# Shaping a minibinder against a DUF86 protein

The binder covers a largely helical surface on a DUF86 domain-containing protein from Neisseria meningitidis, where aliphatic and aromatic side chains lie among polar and charged ones. This 93-residue minibinder meets it mainly through helices 2, 3 and 4.

Target sequence: MKMQKELSVYLKQILQAAQYIRLYTDKMDYGQFSADTKTVQAVVFNLFLIGENATHILKSYPEFAEETKYLNWIGMRGYCAIGLPMATLK

Starting binder sequence: MSEEEITEEEYEEFMEEEAKKLGFTDPKMKANYRALYMIHYAGVGAYLPKVDPKAKEYFGDEAILLLEAVMKYSPKEDYDIFLEELEEALEKA

Predicted structure:
């Protein structure tokens, strides 16, 4: 019960973060996006969430990650989790 | 990929070659990989220079060219597939 709830929570947070990134950038080109500091920060925050939750799934549910390997779990951890150090470089 | 400006054709060739190196021949895996490139370069490339003036030194000119190409040429369909795969995974959980 707890194990299943935690996996679903991590996945839901990844999905919601990815949906927010889509929502925030859907109608922007790069020039518009890079000049919109609030949107950039919101996207970076959501990248951090994807990476943190993917890290939890890779650690706690490796069989699930293997079963769903059409998702790039290692990429989500590597590319998105790096966003946290980038976001905190202020 | 040594060009000063990456064309759409060069971008597509680069992404296809990277997918082959990683063994991603399934269209879903290729779309997921390409969506993650878009997310990473959009976020990191736009954010880091605002807080660290030396960020271009970290990434170099090649990374900046790739960032511009990713934002210019990445099809929205790749991200849609990524979202669908996340929804499918959630249903399995």
């Amino acid at each position: 019960m707890k194990m299943q709830k935690e996996l679903s929570v991590y996945l839901k947070q990844i999905l919601q973060a990815a949906q927010y990134i889509r929502l925030y950038t859907d109608k922007m080109d790069y020039g518009q996006f890079s000049a919109d500091t609030k949107t950039v920060q919101a996207v970076v925050f959501n990248l951090f969430l994807i990476g943190e939750n993917a890290t939890h799934i890779l650690k706690s549910y490796p069989e699930f990650a293997e079963e769903t390997k059409y998702l790039n779990w290692i990429g989500m951890r590597g590319y998105c989790a790096i966003g946290l150090p980038m976001a905190t470089l202020k | 990929m040594s060009e000063e400006e990456i064309t759409e054709e060069e971008y597509e060739e680069f992404m296809e070659e990277e997918a082959k190196k990683l063994g991603f021949t399934d269209p879903k895996m290729k779309a997921n990989y390409r969506a993650l490139y878009m997310i990473h370069y959009a976020g990191v490339g736009a954010y880091l220079p605002k807080v660290d003036p030396k960020a271009k030194e970290y990434f170099g000119d090649e990374a900046i060219l790739l960032l511009e190409a990713v934002m210019k040429y990445s099809p929205k369909e790749d991200y849609d597939i990524f979202l669908e795969e996340l929804e499918e995974a959630l249903e399995k959980a």

All structures and outcomes here are computed, not measured in a laboratory. Each trial makes replacements in the baseline, the best binder so far, and is judged against it.

## 1. M71W and K92Q

Binder M71, in helix 3, rests against target Y30 and F33. Binder K92, in helix 4, only grazes target Q4, F64, E67, T68 and Y70. Are M71W and K92Q likely to make the binder stickier?

Prediction: No, likely less sticky. The variant cannot be placed reliably on the target. Tryptophan may be too bulky for the methionine's site, but neither replacement is tested alone.

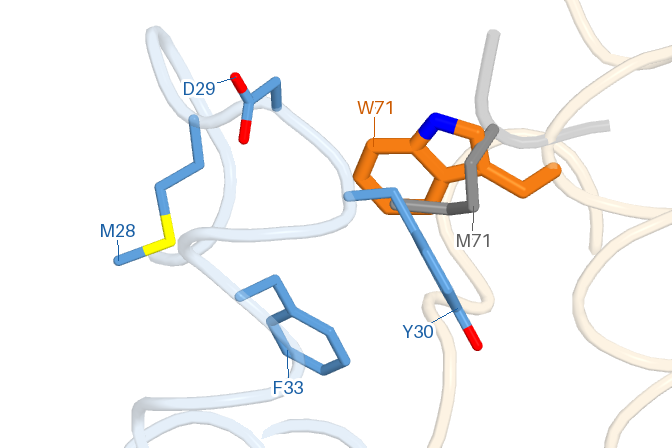
M71W near target M28, D29, Y30 and F33, with the old side chain gray, the new one orange and target residues blue. Throughout, dashed lines are the polar contacts of just the one model drawn; the text follows the consensus of the predictions, so the two can differ.

## 2. A42P

Binder A42, in helix 2, lightly brushes target F33. Is the binder improved by A42P?

Prediction: It appears not; modelled binding worsens. No dependable bound arrangement emerges. Proline lacks the backbone hydrogen that a helix uses for hydrogen bonding, so it probably distorts helix 2.

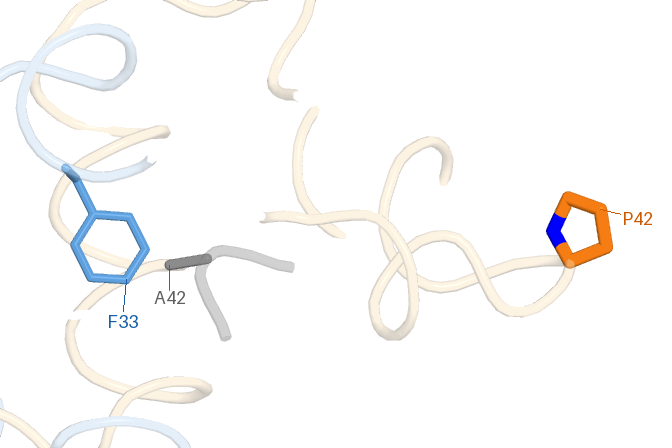
A42P, overlaid on the earlier design's pose, beside target F33.

## 3. E85N

Binder E85, in helix 4, lies against target Y70 and L71. What is the expected binding outcome of E85N?

Prediction: Likely improved, and E85N joins the baseline. The asparagine touches target Y70, which binder K28 now also reaches. Removing a negative charge beside these largely nonpolar target side chains may be what helps.

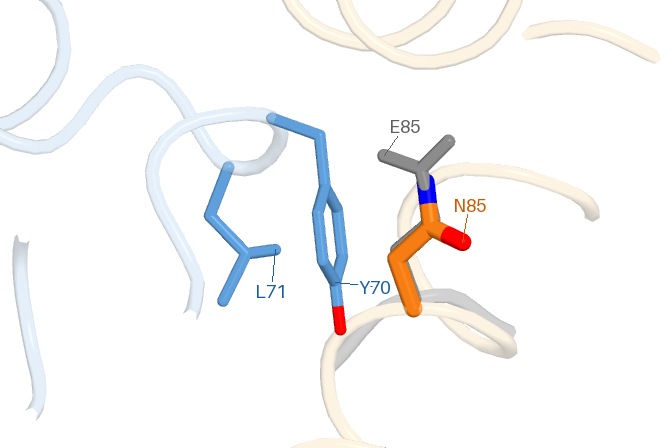
E85N beside target Y70 and L71.

## 4. L36I

Binder L36, in helix 2, contacts target M76. Is the L36I variant a stronger or weaker binder than the baseline?

Prediction: Neither, it is expected to be about on par, and L36 stays. Isoleucine keeps target M76 and adds Y79. A similarly sized hydrophobic side chain seems to serve equally well.

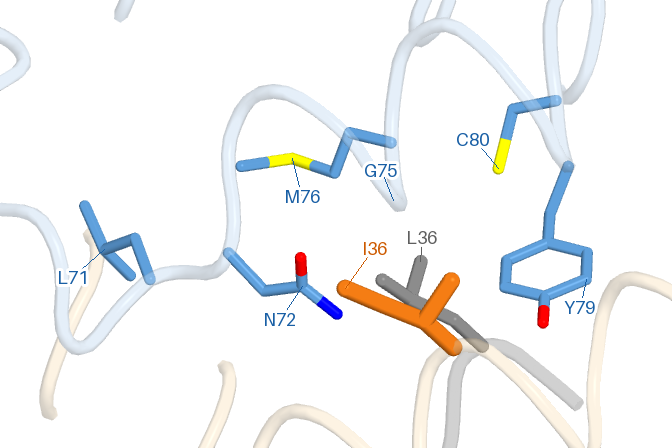
L36I among target L71, N72, G75, M76, Y79 and C80.

## 5. A42I and L67A

Binder A42, in helix 2, scarcely reaches target F33, while binder L67, in helix 3, leans on target Y30. How do A42I and L67A affect the thermodynamic favorability of binding?

Prediction: Computed favorability rises greatly, and both enter the baseline. Binder I42 settles against target F33. Binder A67 still touches target Y30, now joined by binder I64, although binder N32 loses a hydrogen bond to the backbone of target Y70. Adding bulk at one site and trimming it at another may improve the fit around the aromatic pair, but the credit cannot be divided.

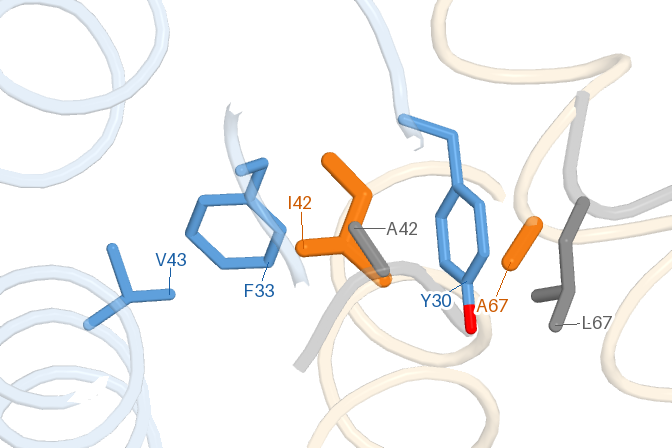
A42I and L67A with target Y30, F33 and V43.

## 6. A93Y

Binder A93, in the loop ending the chain, sits against target L7 and F64. Is A93Y likely to make the binder stickier?

Prediction: No, likely less sticky. Tyrosine contacts target L7 and S8 and hydrogen-bonds to the backbone of K5, but leaves F64. Elsewhere, binder N32 shifts its hydrogen bond from the backbone of target L71 to that of Y70. The large ring probably cannot tuck in where alanine does.

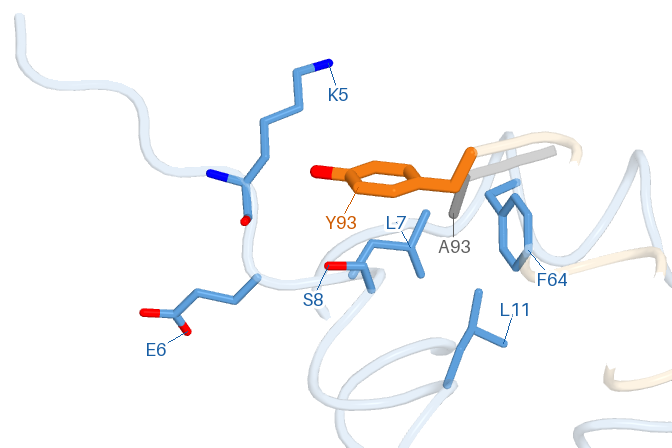
A93Y near target K5, E6, L7, S8, L11 and F64.

## 7. V51K and I64V

Binder V51, in helix 2, has no consistent target partner, and binder I64, in helix 3, touches target Y30. Is the binder improved by V51K and I64V?

Prediction: It appears not; modelled binding hardly changes, and neither is kept. The lysine only skims target Q41, the valine only skims target Y30, and binder A46 loses target S34. These contacts may matter little, or the effects may cancel.

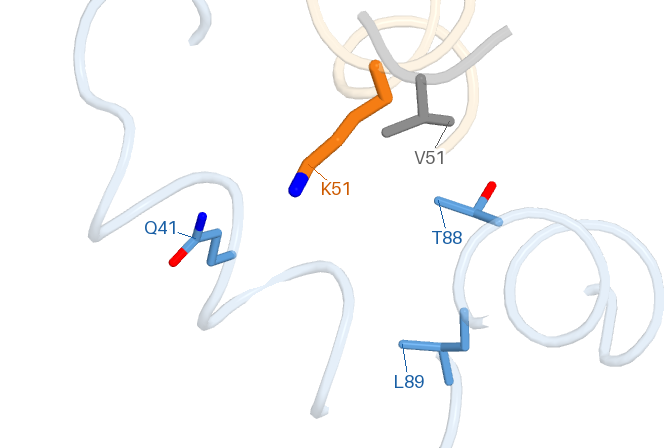
V51K near target Q41, T88 and L89.

## 8. A89L

Binder A89, in helix 4, makes glancing contact with target L11, F64, T68, Y70 and L71. What binding outcome is expected from A89L?

Prediction: Likely impaired relative to the baseline. Leucine presses against target L11, F64, T68, L71 and W73, and binder N32 again switches from the backbone of target L71 to Y70. More contact need not mean a better fit: leucine may overfill this space and nudge the helices.

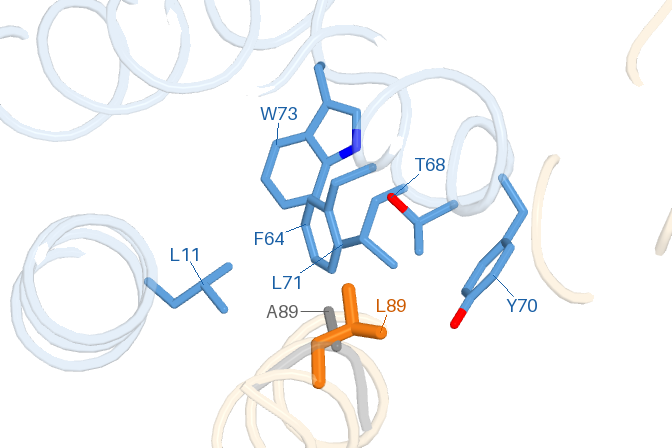
A89L among target L11, F64, T68, Y70, L71 and W73.

## 9. L36K

In the current baseline, L36 of helix 2 rests on target N72 and M76. Is the L36K variant a stronger or weaker binder?

Prediction: Much weaker, as modelled. Lysine keeps target M76 and hydrogen-bonds to the backbones of L71 and N72, while its own backbone bonds to target Y79. However, binder H40 loses its packing and hydrogen bond with target Y79, and binder N85 loses target L71. The new bonds probably cannot repay the cost of partly burying a charge where leucine and isoleucine both fit.

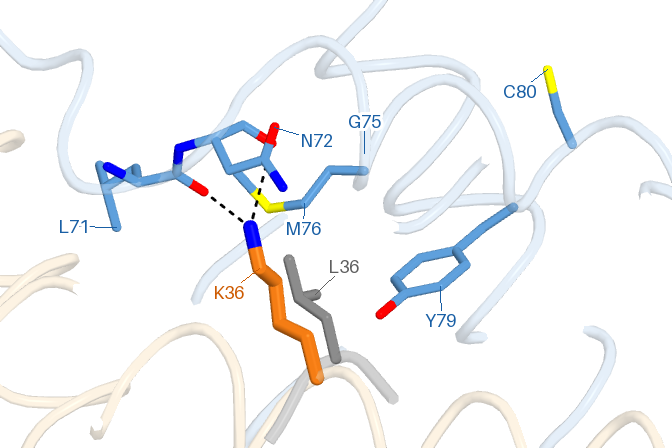
L36K among target L71, N72, G75, M76, Y79 and C80.

## 10. G45M

Binder G45, in helix 2, hydrogen-bonds through its backbone to target Y30. How does G45M affect the thermodynamic favorability of binding?

Prediction: It is expected to go up, and G45M is carried forward. Methionine keeps that bond and also lies against target Y30. Binder I42 and A46 gain contact with the same tyrosine, A46 adding a backbone hydrogen bond, while binder I64 leaves it. Fuller enclosure of the ring, plus methionine's greater preference for helices, plausibly outweighs a lost bond between binder H40 and the backbone of target Y79.

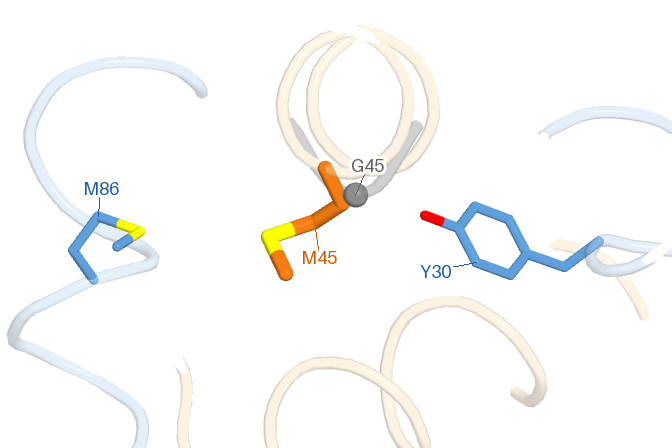
G45M with target Y30 and M86.

## 11. E68P

Binder E68, in helix 3, also touches target Y30. Is E68P likely to make the binder stickier?

Prediction: No, likely less sticky. Proline retains that contact and binder L48 gains target P85, but binder L66 and N85 lose target L89 and L71, respectively. Proline may bend helix 3 and disturb the wider fit.

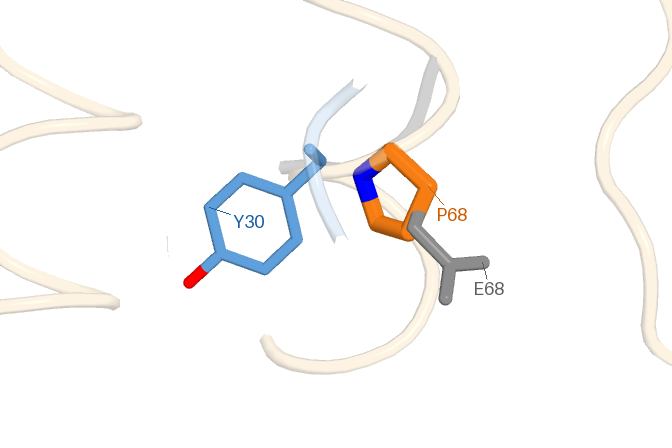
E68P beside target Y30.

## 12. L83V

Binder L83, in helix 4, nestles against target A18 and Q19. Is the binder improved by L83V?

Prediction: It appears not; modelled binding worsens sharply. Valine only grazes target L15 and Q19. Binder N32 loses its bond to the backbone of target L71, and binder V44 and L66 lose target I82 and L89, respectively. Though still hydrophobic, valine seems too short to bridge the gap, and its branching near the backbone suits helices less well.

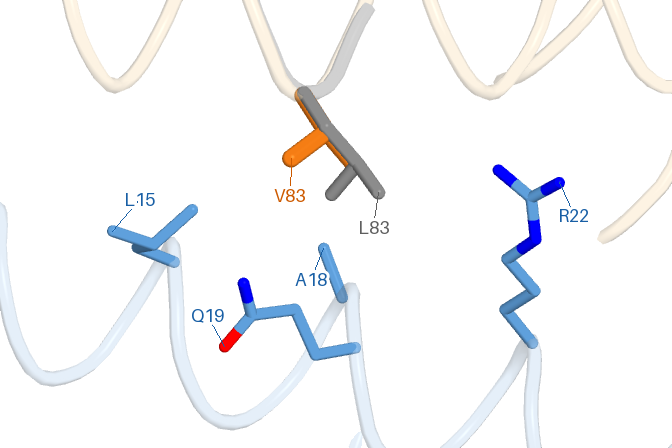
L83V near target L15, A18, Q19 and R22.

## 13. Y33N

Binder Y33, in helix 2, just brushes target N72. What is the expected binding outcome of Y33N?

Prediction: Likely comparable to the baseline, which stands. Asparagine hydrogen-bonds to target N72, while binder V44 and L66 lose target I82 and L89, respectively. The new bond may bring little because it replaces bonds to water.

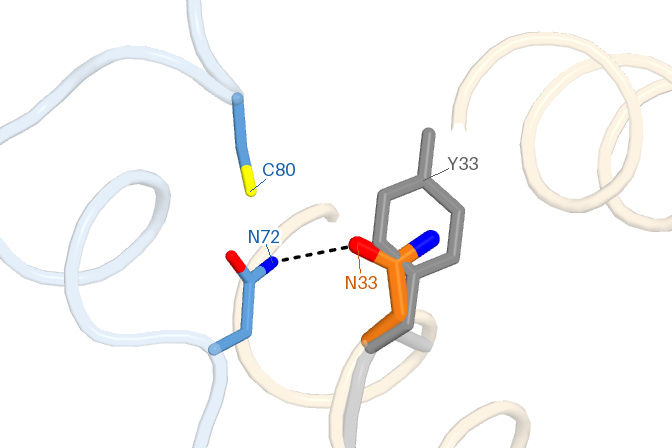
Y33N with target N72 and C80.

## 14. V44F and L86N

Binder V44, in helix 2, contacts target I82. Binder L86, in helix 4, fits against target I14, L15 and L71. Do V44F and L86N give a stronger or weaker binder?

Prediction: A far weaker one is expected, with no trustworthy placement on the target. Polar asparagine in a hydrophobic patch is a plausible cause, but phenylalanine could also crowd its site, and this trial cannot separate them.

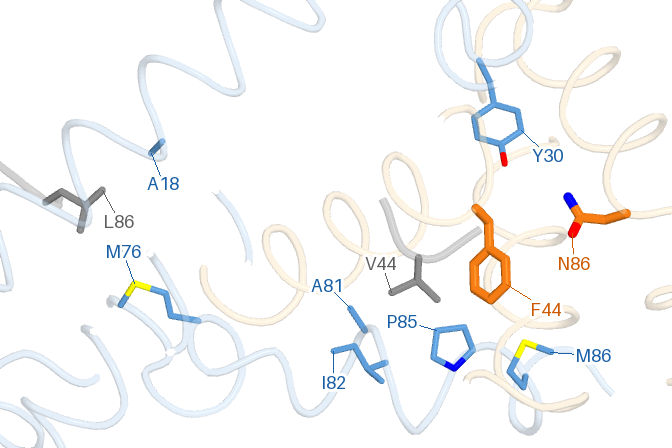
L86N and V44F, overlaid on the earlier design's pose, with target A18, Y30, M76, A81, I82, P85 and M86.

## 15. M29E and F59Y

Binder M29, in helix 2, lies on target Y70, and binder F59, in a loop, faintly contacts target M86. How do M29E and F59Y affect the thermodynamic favorability of binding?

Prediction: Computed favorability is essentially unaffected, and neither is kept. Glutamate still touches target Y70, and tyrosine sits more fully on target M86. Both sites may be exposed enough to accept polar groups, though opposing effects remain possible.

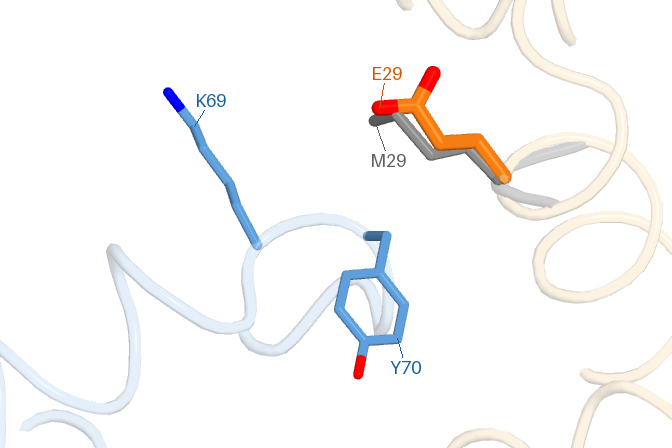
M29E beside target K69 and Y70.

## 16. F24L

Binder F24, in a loop, rests against target N72. Is F24L likely to make the binder stickier?

Prediction: No, likely unchanged, so F24 stays. Leucine makes no lasting contact with the target, suggesting that the ring contributes little here.

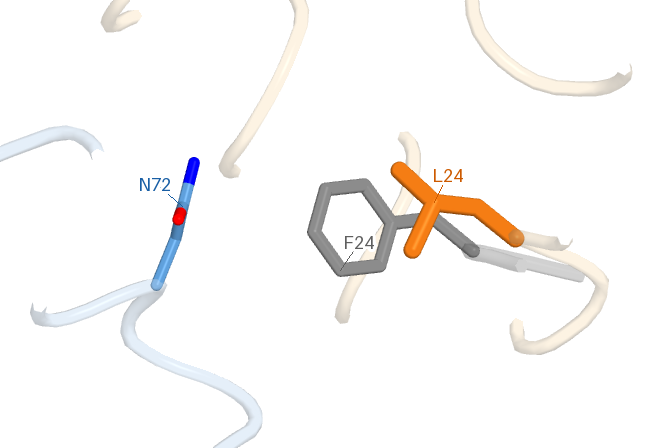
F24L near target N72.

## What this target wants from a binder

The best design overall, from trial 10, carries A42I, G45M, L67A and E85N. It is predicted to bind far better than the start.

Final binder sequence: MSEEEITEEEYEEFMEEEAKKLGFTDPKMKANYRALYMIHYIGVMAYLPKVDPKAKEYFGDEAILLAEAVMKYSPKEDYDIFLENLEEALEKA

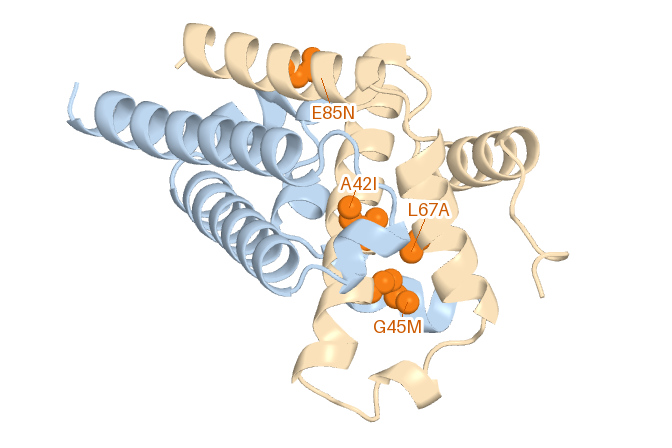
The final complex, with the target pale blue, the binder pale orange and side chains that differ from the start as orange spheres.

The predictions favor close hydrophobic packing around target Y30 and F33, supplied by binder M45, A46, M71 and the I42 and A67 pair. They also favor leucine's reach at binder position 83, facing target A18 and Q19, and leucine or isoleucine at binder position 36, facing target M76. Binder L86 covers target I14, L15 and L71 and is probably best kept nonpolar.

Beside target Y70, neutral asparagine is favored over glutamate at binder position 85. Near target F64, small alanines at binder positions 89 and 93 fare better than the larger residues tried. The final model also has salt bridges from binder K76 and D80 to target D26 and R22, respectively, though no trial tests them. Binder positions 24, 29, 33, 51, 59 and 64 appear tolerant of the replacements tried.

The predictions argue against proline within the contacting helices, a charge at binder position 36, a shorter side chain at 83 and extra bulk at 89 or 93. Added contacts seem to help only when the side chain's size and polarity suit the site.